# Mutations in an antibody Fv against a ribosomal protein L23/L25 domain

The target is a ribosomal protein L23/L25 N-terminal domain-containing protein from Boreoeutheria, and the sequence used here may be a single domain of it. Its site combines loops rich in aspartate with helices that carry lysines and nonpolar side chains. The binder is an antibody Fv made of heavy and light variable domains.

Target sequence: MKKIEDNNSLVFIVDVKANKHQIKQAVKKLYDIDVAKVNTLIRPDGEKKAYIRLAPDYDALDVANKIGII

Starting design: VH: EVQLLESGGGLVQPGGSLRLSCAASGFTFSLYRMSWVRQAPGKGLEWVSSIWLNTGRTYYADSVKGRFTISRDNSKNTLYLQMNSLRAEDTAVYYCARGGQPPLPQRNLDPVWGQGTTVTVSS VL: QAVLTQPASLSASPGASASLTCTLRSGFSVGDYGIYWYQQKPGSPPQYLLRYYTEDIKQQGSGVPSRFSGSKDASANAGILLISGLQSEDEADYYCMIANRHSEVFGGGTKLTVL

Computed backbone of the complex, before any changes:
């Protein structure tokens, strides 16, 4: 499940074993976008959530529409 | 080859209206943020307005808010600028610009500018 | 007060280097923005040179020589365009620009003279 946050970020559910660097590289490779920062947390249900902040001259809503997550 | 061609400039009296068009080709128009940037004679560049991928998200410089309306028609690959209540200080060359952010799946990162269309507001 | 300030003019000799600055007003941090650079020659539209956000997030314009490079000076709150090995054709006006999702802002431009 993926959605957009107000801070110019995309949100993904990712493999619990993936680290921030791996997530950043995978997103860049898969979608060819500039990722400024990755933050992660483990949800109470055990799934890992990644918050992908885009470079400031990207718009997360437009990217989400383009890649089909909204 | 990416091309942007502005049209619709001309001479108009203060308080008048004018509609600019920008015909786009050589890229998937619907995937890009588009902007209008103007340059008064002998002066620097001034951002006027931008429109993102859908028509609900438009932004304007304070100097033109309430007077100018940016729009796009993705089926015609065309960007528009409706200019109302024109003033002498709106006199400039108006450039159409494609944003440099890479929309997926396109790989072209360069901002691209048209050749401009001249608007003169004078009595 | 202008958001971006560029010196109005700069002169340098052929073969030398020119360092063009783009200073953000207090209340704006250069670290928060990608800095776009454009070259404009008389009678022509601006031409994209490069964009610099971080060393990992930067982009050279297509066909732009590597002697053009971008950087930032955080202590001066400024973006920097470095032009090395200056050539006579580098004589032009140079504009910086920053953007966010809502707006774009240009600097006032620097006229570079190559003597």
């Amino acid at each position: 499940m993926k959605k957009i946050e107000d801070n110019n970020s995309l949100v993904f559910i990712v493999d619990v074993k993936a680290n921030k660097h791996q997530i950043k590289q995978a997103v860049k490779k898969l979608y060819d976008i500039d990722v400024a920062k990755v933050n992660t947390l483990i949800r109470p249900d055990g799934e890992k959530k990644a918050y992908i902040r885009l470079a400031p001259d990207y718009d997360a809503l437009d990217v989400a529409n383009k890649i089909g997550i909204i | 080859e990416v091309q942007l061609l502005e049209s619709g400039g001309g001479l108009v009296q203060p308080g008048g209206s004018l509609r600019l068009s920008c015909a786009a080709s050589g890229f998937t128009f619907s995937l890009y943020r588009m902007s209008w940037v103007r340059q008064a004679p002998g002066k620097g560049l001034e951002w006027v307005s931008s429109i993102w991928l859908n028509t609900g998200r438009t932004y304007y410089a304070d100097s033109v808010k309430g007077r100018f309306t940016i729009s796009r028609d993705n089926s015609k690959n065309t960007l528009y600028l409706q200019m109302n209540s024109l003033r002498a200080e709106d006199t400039a060359v108006y450039y159409c610009a494609r944003g440099g952010q890479p929309p997926l799946p396109q790989r072209n990162l360069d901002p691209v500018w048209g050749q401009g269309t001249t608007v003169t507001v004078s009595s | 007060q202008a958001v971006l300030t560029q010196p109005a003019s700069l002169s340098a000799s052929p073969g030398a280097s020119a360092s063009l600055t783009c200073t953000l007003r207090s209340g704006f941090s250069v670290g928060d923005y990608g800095i776009y650079w454009y070259q404009q020659k008389p009678g022509s539209p601006p031409q994209y040179l490069l964009r610099y956000y971080t060393e990992d997030i930067k982009q050279q314009g297509s066909g732009v020589p590597s002697r053009f490079s971008g950087s930032k000076d955080a202590s001066a709150n400024a973006g920097i365009l470095l032009i090395s090995g200056l050539q006579s054709e580098d004589e032009a006006d140079y504009y910086c620009m920053i953007a966010n999702r809502h707006s774009e802002v240009f600097g006032g431009g620097t006229k570079l003279t190559v003597l």

All structures and effects on binding are computed, not measured. Numbering is sequential along each chain and follows no antibody scheme. Each variant is made from, and compared with, the best design so far, called the incumbent.

In the starting model, heavy Trp52, Leu53 and Arg57 of CDR-H2 cover the region of target Asp59 and Asp62, while CDR-H3 reaches target Tyr31, Asp32, Tyr58 and Ile67. The light chain lies along the target loop from Ala55 to Asp59 and also meets target Asp6, Asn8 and Asp34.

## The light-chain loops

Light Arg101→Asn is predicted to be inconsequential for binding. In CDR-L3, the arginine hydrogen bonds to the backbone of target Asp6 and rests against target Asn8 and Asp59. The shorter asparagine keeps only Asp59 as a partner but forms a hydrogen bond to it, which may offset the lost reach.

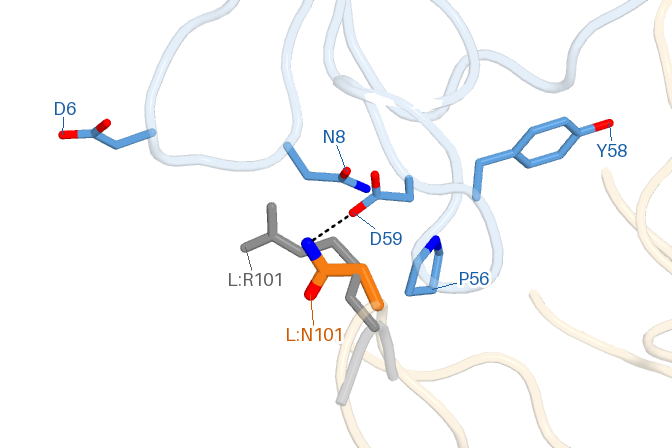
Light Arg101→Asn, with the old side chain in gray, the new one in orange, and target residues including Asp6, Asn8 and Asp59 in blue. Each close-up shows one of several predicted models, with close polar atoms joined by dashes; the text counts only contacts that most of the models share.

Light Asp56→Arg leaves the modelled stability of the complex about unchanged. This CDR-L2 aspartate only grazes target Lys28, and the arginine is similarly marginal against target Gln25 and Lys28. Elsewhere, heavy Gln101 loses its packing on target Tyr58. The position appears too peripheral for even a charge reversal to matter.

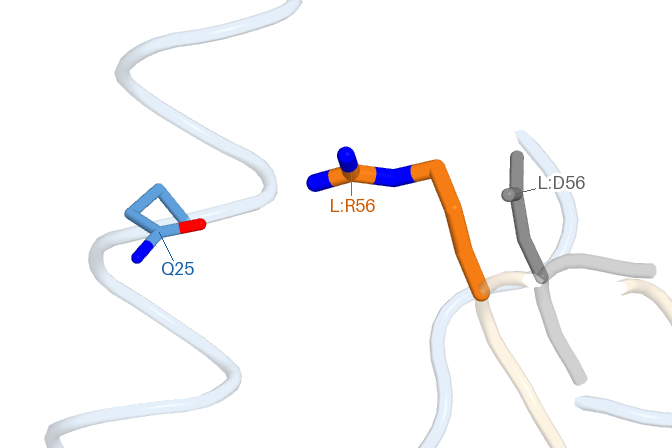
Light Asp56→Arg is shown with target Gln25.

Light Arg101→Lys, compared with the incumbent, produces equivalent predicted binding. Lysine exchanges the arginine's hydrogen bond and packing for a salt bridge with target Asp59, while the bridge between heavy Arg107 and target Asp32 disappears. Arginine, asparagine and lysine all reach Asp59 in some way, which may be why none is preferred.

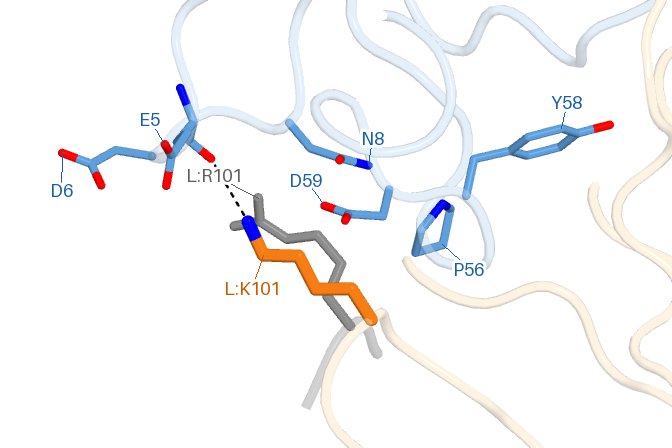
Light Arg101→Lys is shown with target residues including Asp6, Asn8 and Asp59.

For binding to the target, light Tyr36→Arg is predicted to be harmful. The CDR-L1 tyrosine lies against target Asp57 and hydrogen bonds to it. Arginine might seem a natural partner for an aspartate, but the variant has no reliable bound arrangement from which to read contacts. Since light Arg51 already pairs with Asp57, a rigid, neutral hydrogen-bond donor may fit better here than another positive charge.

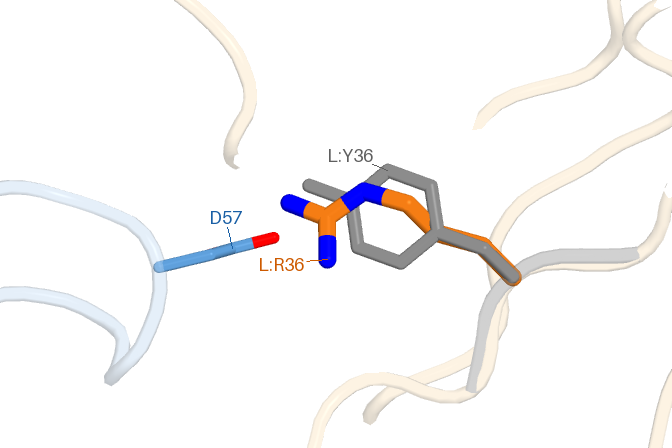
Light Tyr36→Arg is shown with target Asp57, the variant laid onto the earlier design's pose.

## CDR-H3 and the region around CDR-L2

Heavy Gln101→Lys leaves the computed complex about as stable as before. The CDR-H3 glutamine packs against target Tyr58, whereas lysine forms a salt bridge with target Asp32. Heavy Leu104 gains a backbone hydrogen bond with target Tyr31, but heavy Arg107 loses both its packing and its bridge to Asp32. One cation seems simply to replace another.

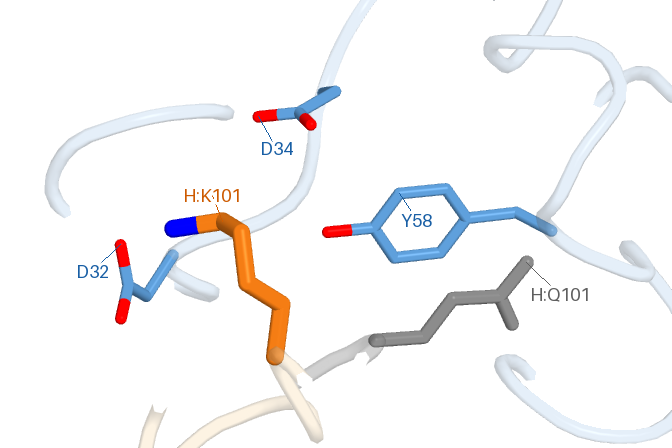
Heavy Gln101→Lys is shown with target Asp32, Asp34 and Tyr58, the old binder laid onto the new pose.

Light Tyr53→Met produces looser predicted binding than the incumbent. The CDR-L2 tyrosine sits against target Ala55 and Pro56, and with methionine the binder cannot be placed with confidence. A flat aromatic ring probably covers these small residues better than a flexible chain does.

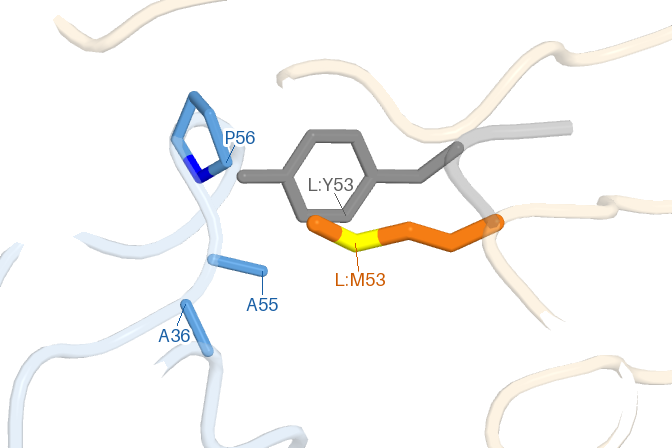
Light Tyr53→Met is shown with target Ala36, Ala55 and Pro56.

Heavy Arg107→Lys is of no consequence for modelled binding. The CDR-H3 arginine lies against target Asp32 and forms a salt bridge with it, while lysine holds no lasting contact with the target. Heavy Arg57 picks up packing on target Leu61. Either that gain compensates, or the original bridge contributes little.

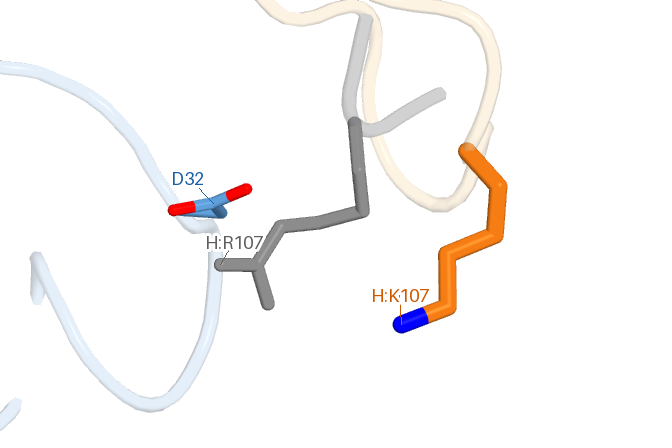
Heavy Arg107→Lys is shown with target Asp32.

Heavy Arg107→Tyr leaves the predicted stability of the complex essentially unchanged. Tyrosine removes the charge and finds no steady partner, and heavy Leu104 also loses its packing on target Tyr31. With no new contact to compensate, this result suggests that the bridge from heavy position 107 to target Asp32 is dispensable.

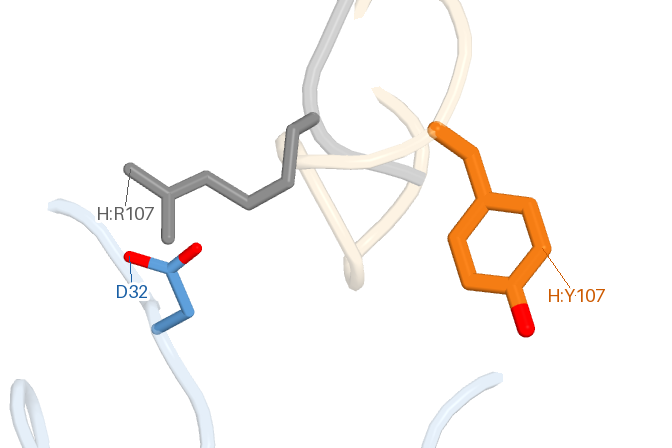
Heavy Arg107→Tyr is shown with target Asp32.

Light Arg51→Ser is expected to bind more loosely than the incumbent, which is still the starting design. Although it belongs to the framework, this arginine forms salt bridges with target Asp34 and Asp57, linking separate acidic loops. The serine variant yields no trustworthy pose. Serine has neither the length nor the charge to span those carboxylates, a likely reason for the loss.

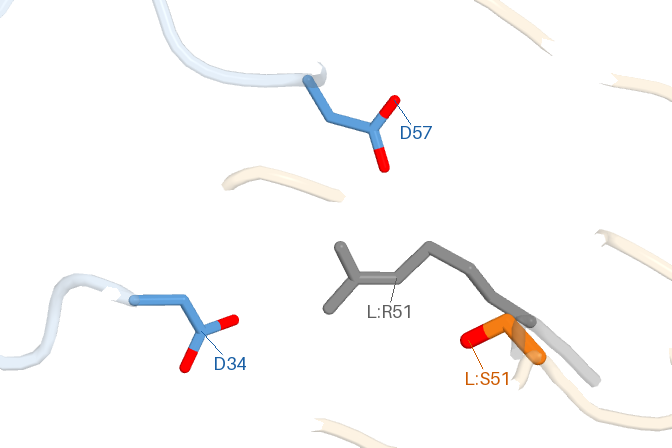
Light Arg51→Ser is shown with target Asp34 and Asp57.

For binding to the target, light Ile57→Ser is predicted to be highly beneficial. In CDR-L2, isoleucine presses a nonpolar surface against target Asp34, whereas serine hydrogen bonds to both that aspartate and target Lys28. A hydroxyl can donate to a carboxylate and accept from an ammonium group, so it plausibly satisfies charged groups that isoleucine cannot. This variant becomes the incumbent.

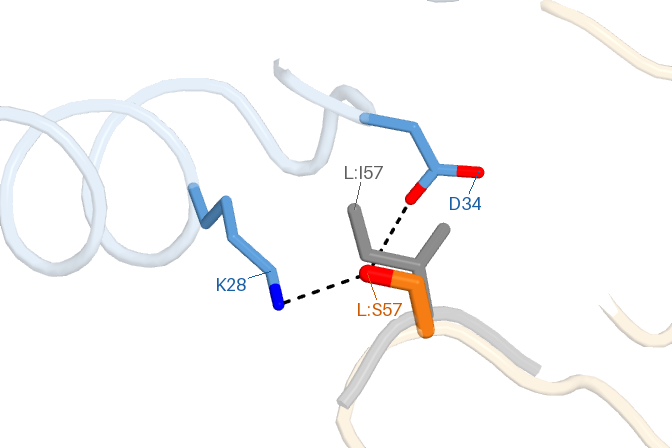
Light Ile57→Ser is shown with target Lys28 and Asp34, the old binder laid onto the new pose.

Heavy Leu109→Lys stabilizes the modelled complex. The CDR-H3 leucine only brushes target Asp32, and lysine turns that proximity into a salt bridge. New packing also appears, with heavy Trp52 on target Tyr58, heavy Gln101 on target Asp57 and heavy Leu104 on target Lys66. Light Arg101 loses a salt bridge to target Asp59 that it makes in the incumbent.

Because bridges to Asp32 from heavy positions 101 and 107 bring no evident advantage, the benefit may depend on where the charge is anchored and on the packing that accompanies it. The mutation is carried forward alongside light Ser57.

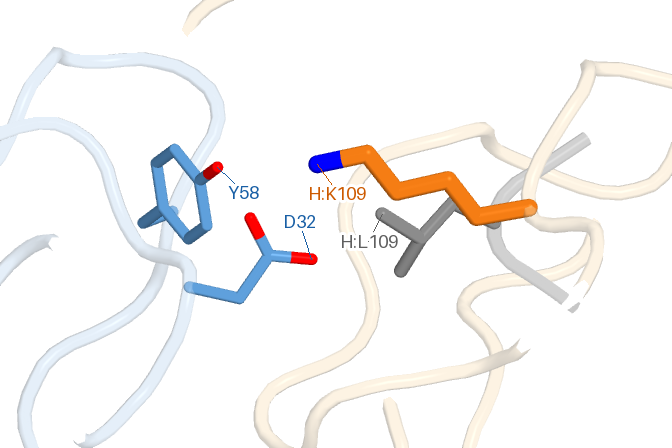
Heavy Leu109→Lys is shown with target Asp32 and Tyr58.

## CDR-H1 and CDR-H2

Heavy Ser30→Thr produces computed binding equivalent to the incumbent's. Both side chains sit in CDR-H1 at the very edge of contact with target Lys66. The added methyl group apparently finds nothing to pack against or obstruct, and serine stays.

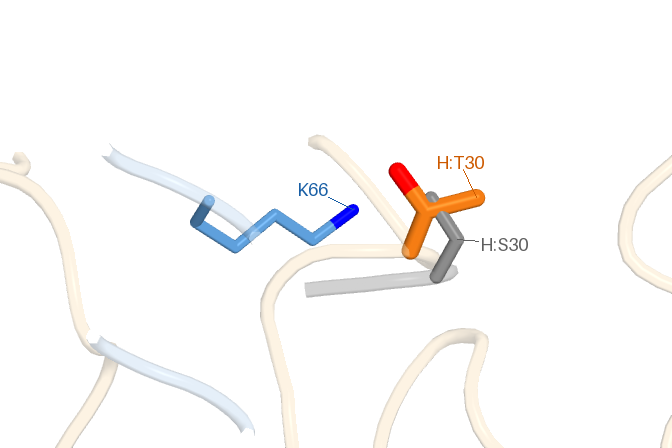
Heavy Ser30→Thr is shown with target Lys66.

Heavy Leu53→Pro is beneficial for predicted binding. The CDR-H2 leucine touches target Asp62 and Lys66 and hydrogen bonds to Asp62 through its backbone. Proline, which has no backbone amide hydrogen, retains only the packing on Asp62. Its neighbours gain contact, however: heavy Trp52 and Asn54 settle against target Asp62, and heavy Thr55 against target Leu61.

The costs include the salt bridge from heavy Arg57 to target Asp59, along with packing of heavy Gln101 on target Asp57 and heavy Pro105 on target Tyr31. The contacts alone therefore do not explain the gain. Proline restricts backbone rotation and may hold the loop in a shape that fits the target helix. It joins the incumbent.

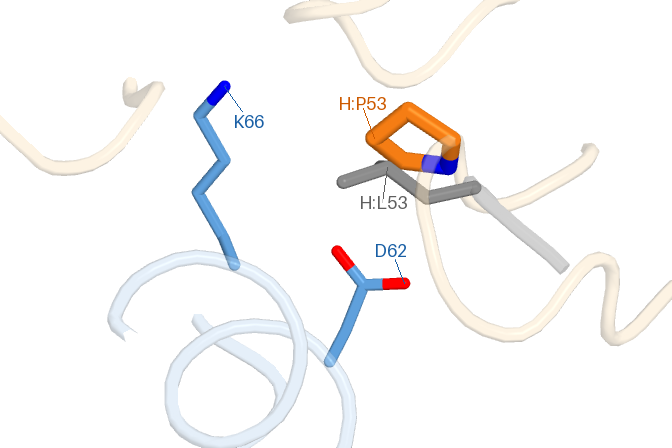
Heavy Leu53→Pro is shown with target Asp62 and Lys66.

Heavy Arg33→Asn is predicted to destabilize the complex. The CDR-H1 arginine scarcely reaches target Asp57 and asparagine makes no persistent contact, so direct interactions explain little. Elsewhere, heavy Trp52 comes away from target Tyr58, heavy Asn54 comes away from target Lys66, and heavy Thr55 loses a hydrogen bond to target Asp62.

Backbone hydrogen bonds form from heavy Leu31 to target Lys66 and from light Asp56 to target Lys28, and heavy Lys109 adds packing on target Asp32, but these evidently do not compensate. The arginine may support CDR-H2 or attract the acidic surface from a distance, and it is retained.

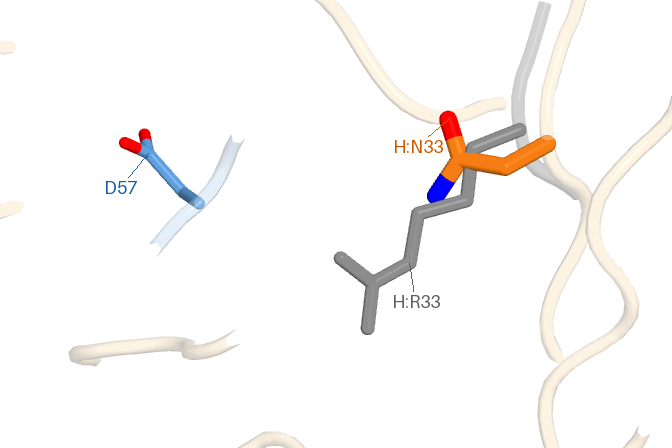
Heavy Arg33→Asn is shown with target Asp57.

## Around target Asp34, Asp62 and Asp32

Light Ser57→Asp, compared with the incumbent, gives equivalent modelled binding. In place of serine's hydrogen bonds, the aspartate forms a salt bridge with target Lys28 but also lies against the like-charged target Asp34. Attraction and repulsion may roughly cancel, and serine stays. Together with the isoleucine comparison, this points to a preference for a small polar residue able to engage Lys28.

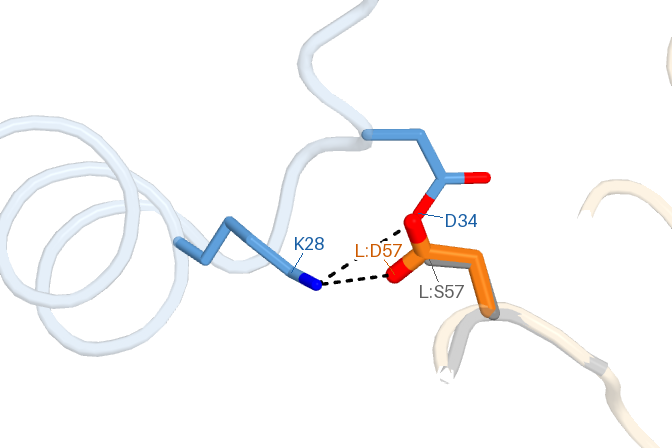
Light Ser57→Asp is shown with target Lys28 and Asp34.

For binding to the target, heavy Pro53→Arg is computed to be harmful. Arginine gives up proline's contact with target Asp62 to hydrogen bond with target Asn65 and lie against target Lys66. Heavy Leu31 gains a backbone hydrogen bond to Lys66, and heavy Arg57 regains its bridge to target Asp59. Heavy Asn54, however, loses its packing and hydrogen bonds with Asp62. Proline thus outperforms both leucine and arginine, which suggests that seating the loop on Asp62 matters more than side-chain reach.

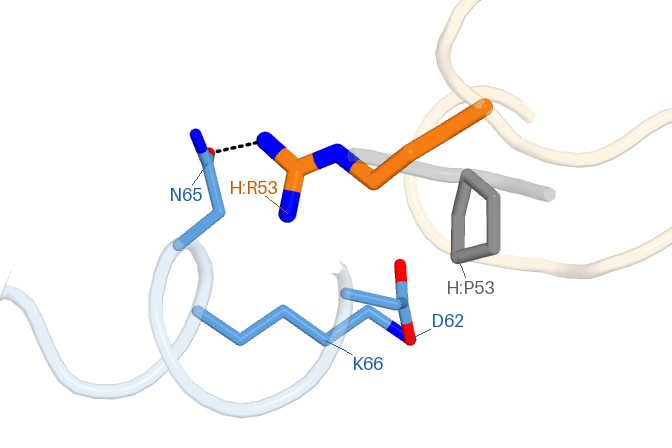
Heavy Pro53→Arg is shown with target Asp62, Asn65 and Lys66.

Heavy Pro105→Asn leaves the expected stability of the complex about the same. The CDR-H3 proline rests on target Asp32, which asparagine only skims, and heavy Lys109 loses its hydrogen bond to the backbone of that aspartate. Neither contact appears essential, and the incumbent stands.

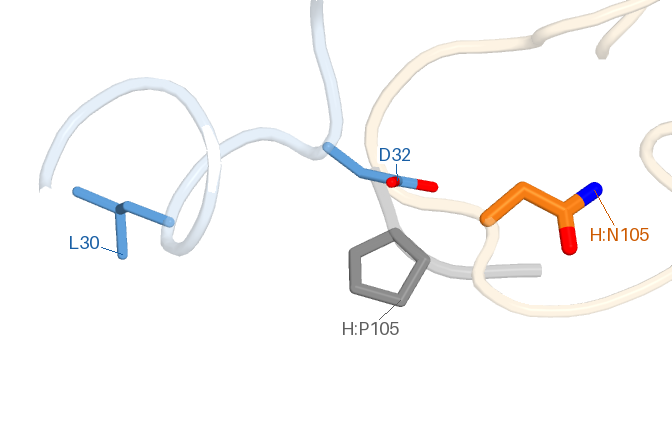
Heavy Pro105→Asn is shown with target Leu30 and Asp32.

## The interface as a whole

The best design of the series is light Ile57→Ser + heavy Leu109→Lys + heavy Leu53→Pro. Its predicted binding is far better than that of the starting design, and its interface is modelled with confidence.

Final design: VH: EVQLLESGGGLVQPGGSLRLSCAASGFTFSLYRMSWVRQAPGKGLEWVSSIWPNTGRTYYADSVKGRFTISRDNSKNTLYLQMNSLRAEDTAVYYCARGGQPPLPQRNKDPVWGQGTTVTVSS VL: QAVLTQPASLSASPGASASLTCTLRSGFSVGDYGIYWYQQKPGSPPQYLLRYYTEDSKQQGSGVPSRFSGSKDASANAGILLISGLQSEDEADYYCMIANRHSEVFGGGTKLTVL

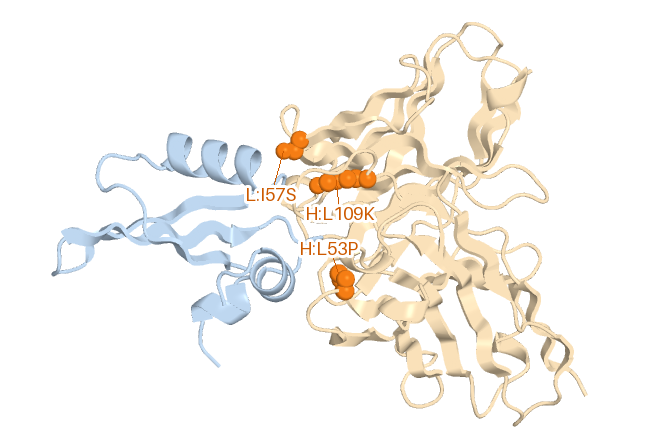
The whole final complex, with the target in pale blue, the binder in pale orange and the side chains that differ from the start as orange spheres.

The predictions favor a binder that meets the target's aspartates with well-placed polar groups. On the light chain, that means Arg51 spanning target Asp34 and Asp57, Tyr36 hydrogen bonding to target Asp57, and aromatic Tyr53 beside target Ala55. The largest predicted gain comes from a small polar side chain at light position 57, facing target Lys28 and Asp34.

On the heavy chain, the predictions favor lysine at position 109 for target Asp32, and proline at position 53, with Trp52, Asn54 and Thr55 gathered around target Asp62. Heavy Arg33 is worth keeping despite its slight contact. Heavy Leu104 supplies nonpolar packing against target Tyr31, Lys66 and Ile67, although no variant tests it.

Light positions 56 and 101 and heavy positions 30, 101, 105 and 107 tolerate the substitutions tried. The changes to avoid are a bulky nonpolar residue at light position 57, loss of light Arg51 or heavy Arg33, and replacement of the light Tyr36 or Tyr53 ring by a flexible chain. Positive charge is not a general remedy on this acidic site, since arginine at light position 36 or heavy position 53 is predicted to weaken binding.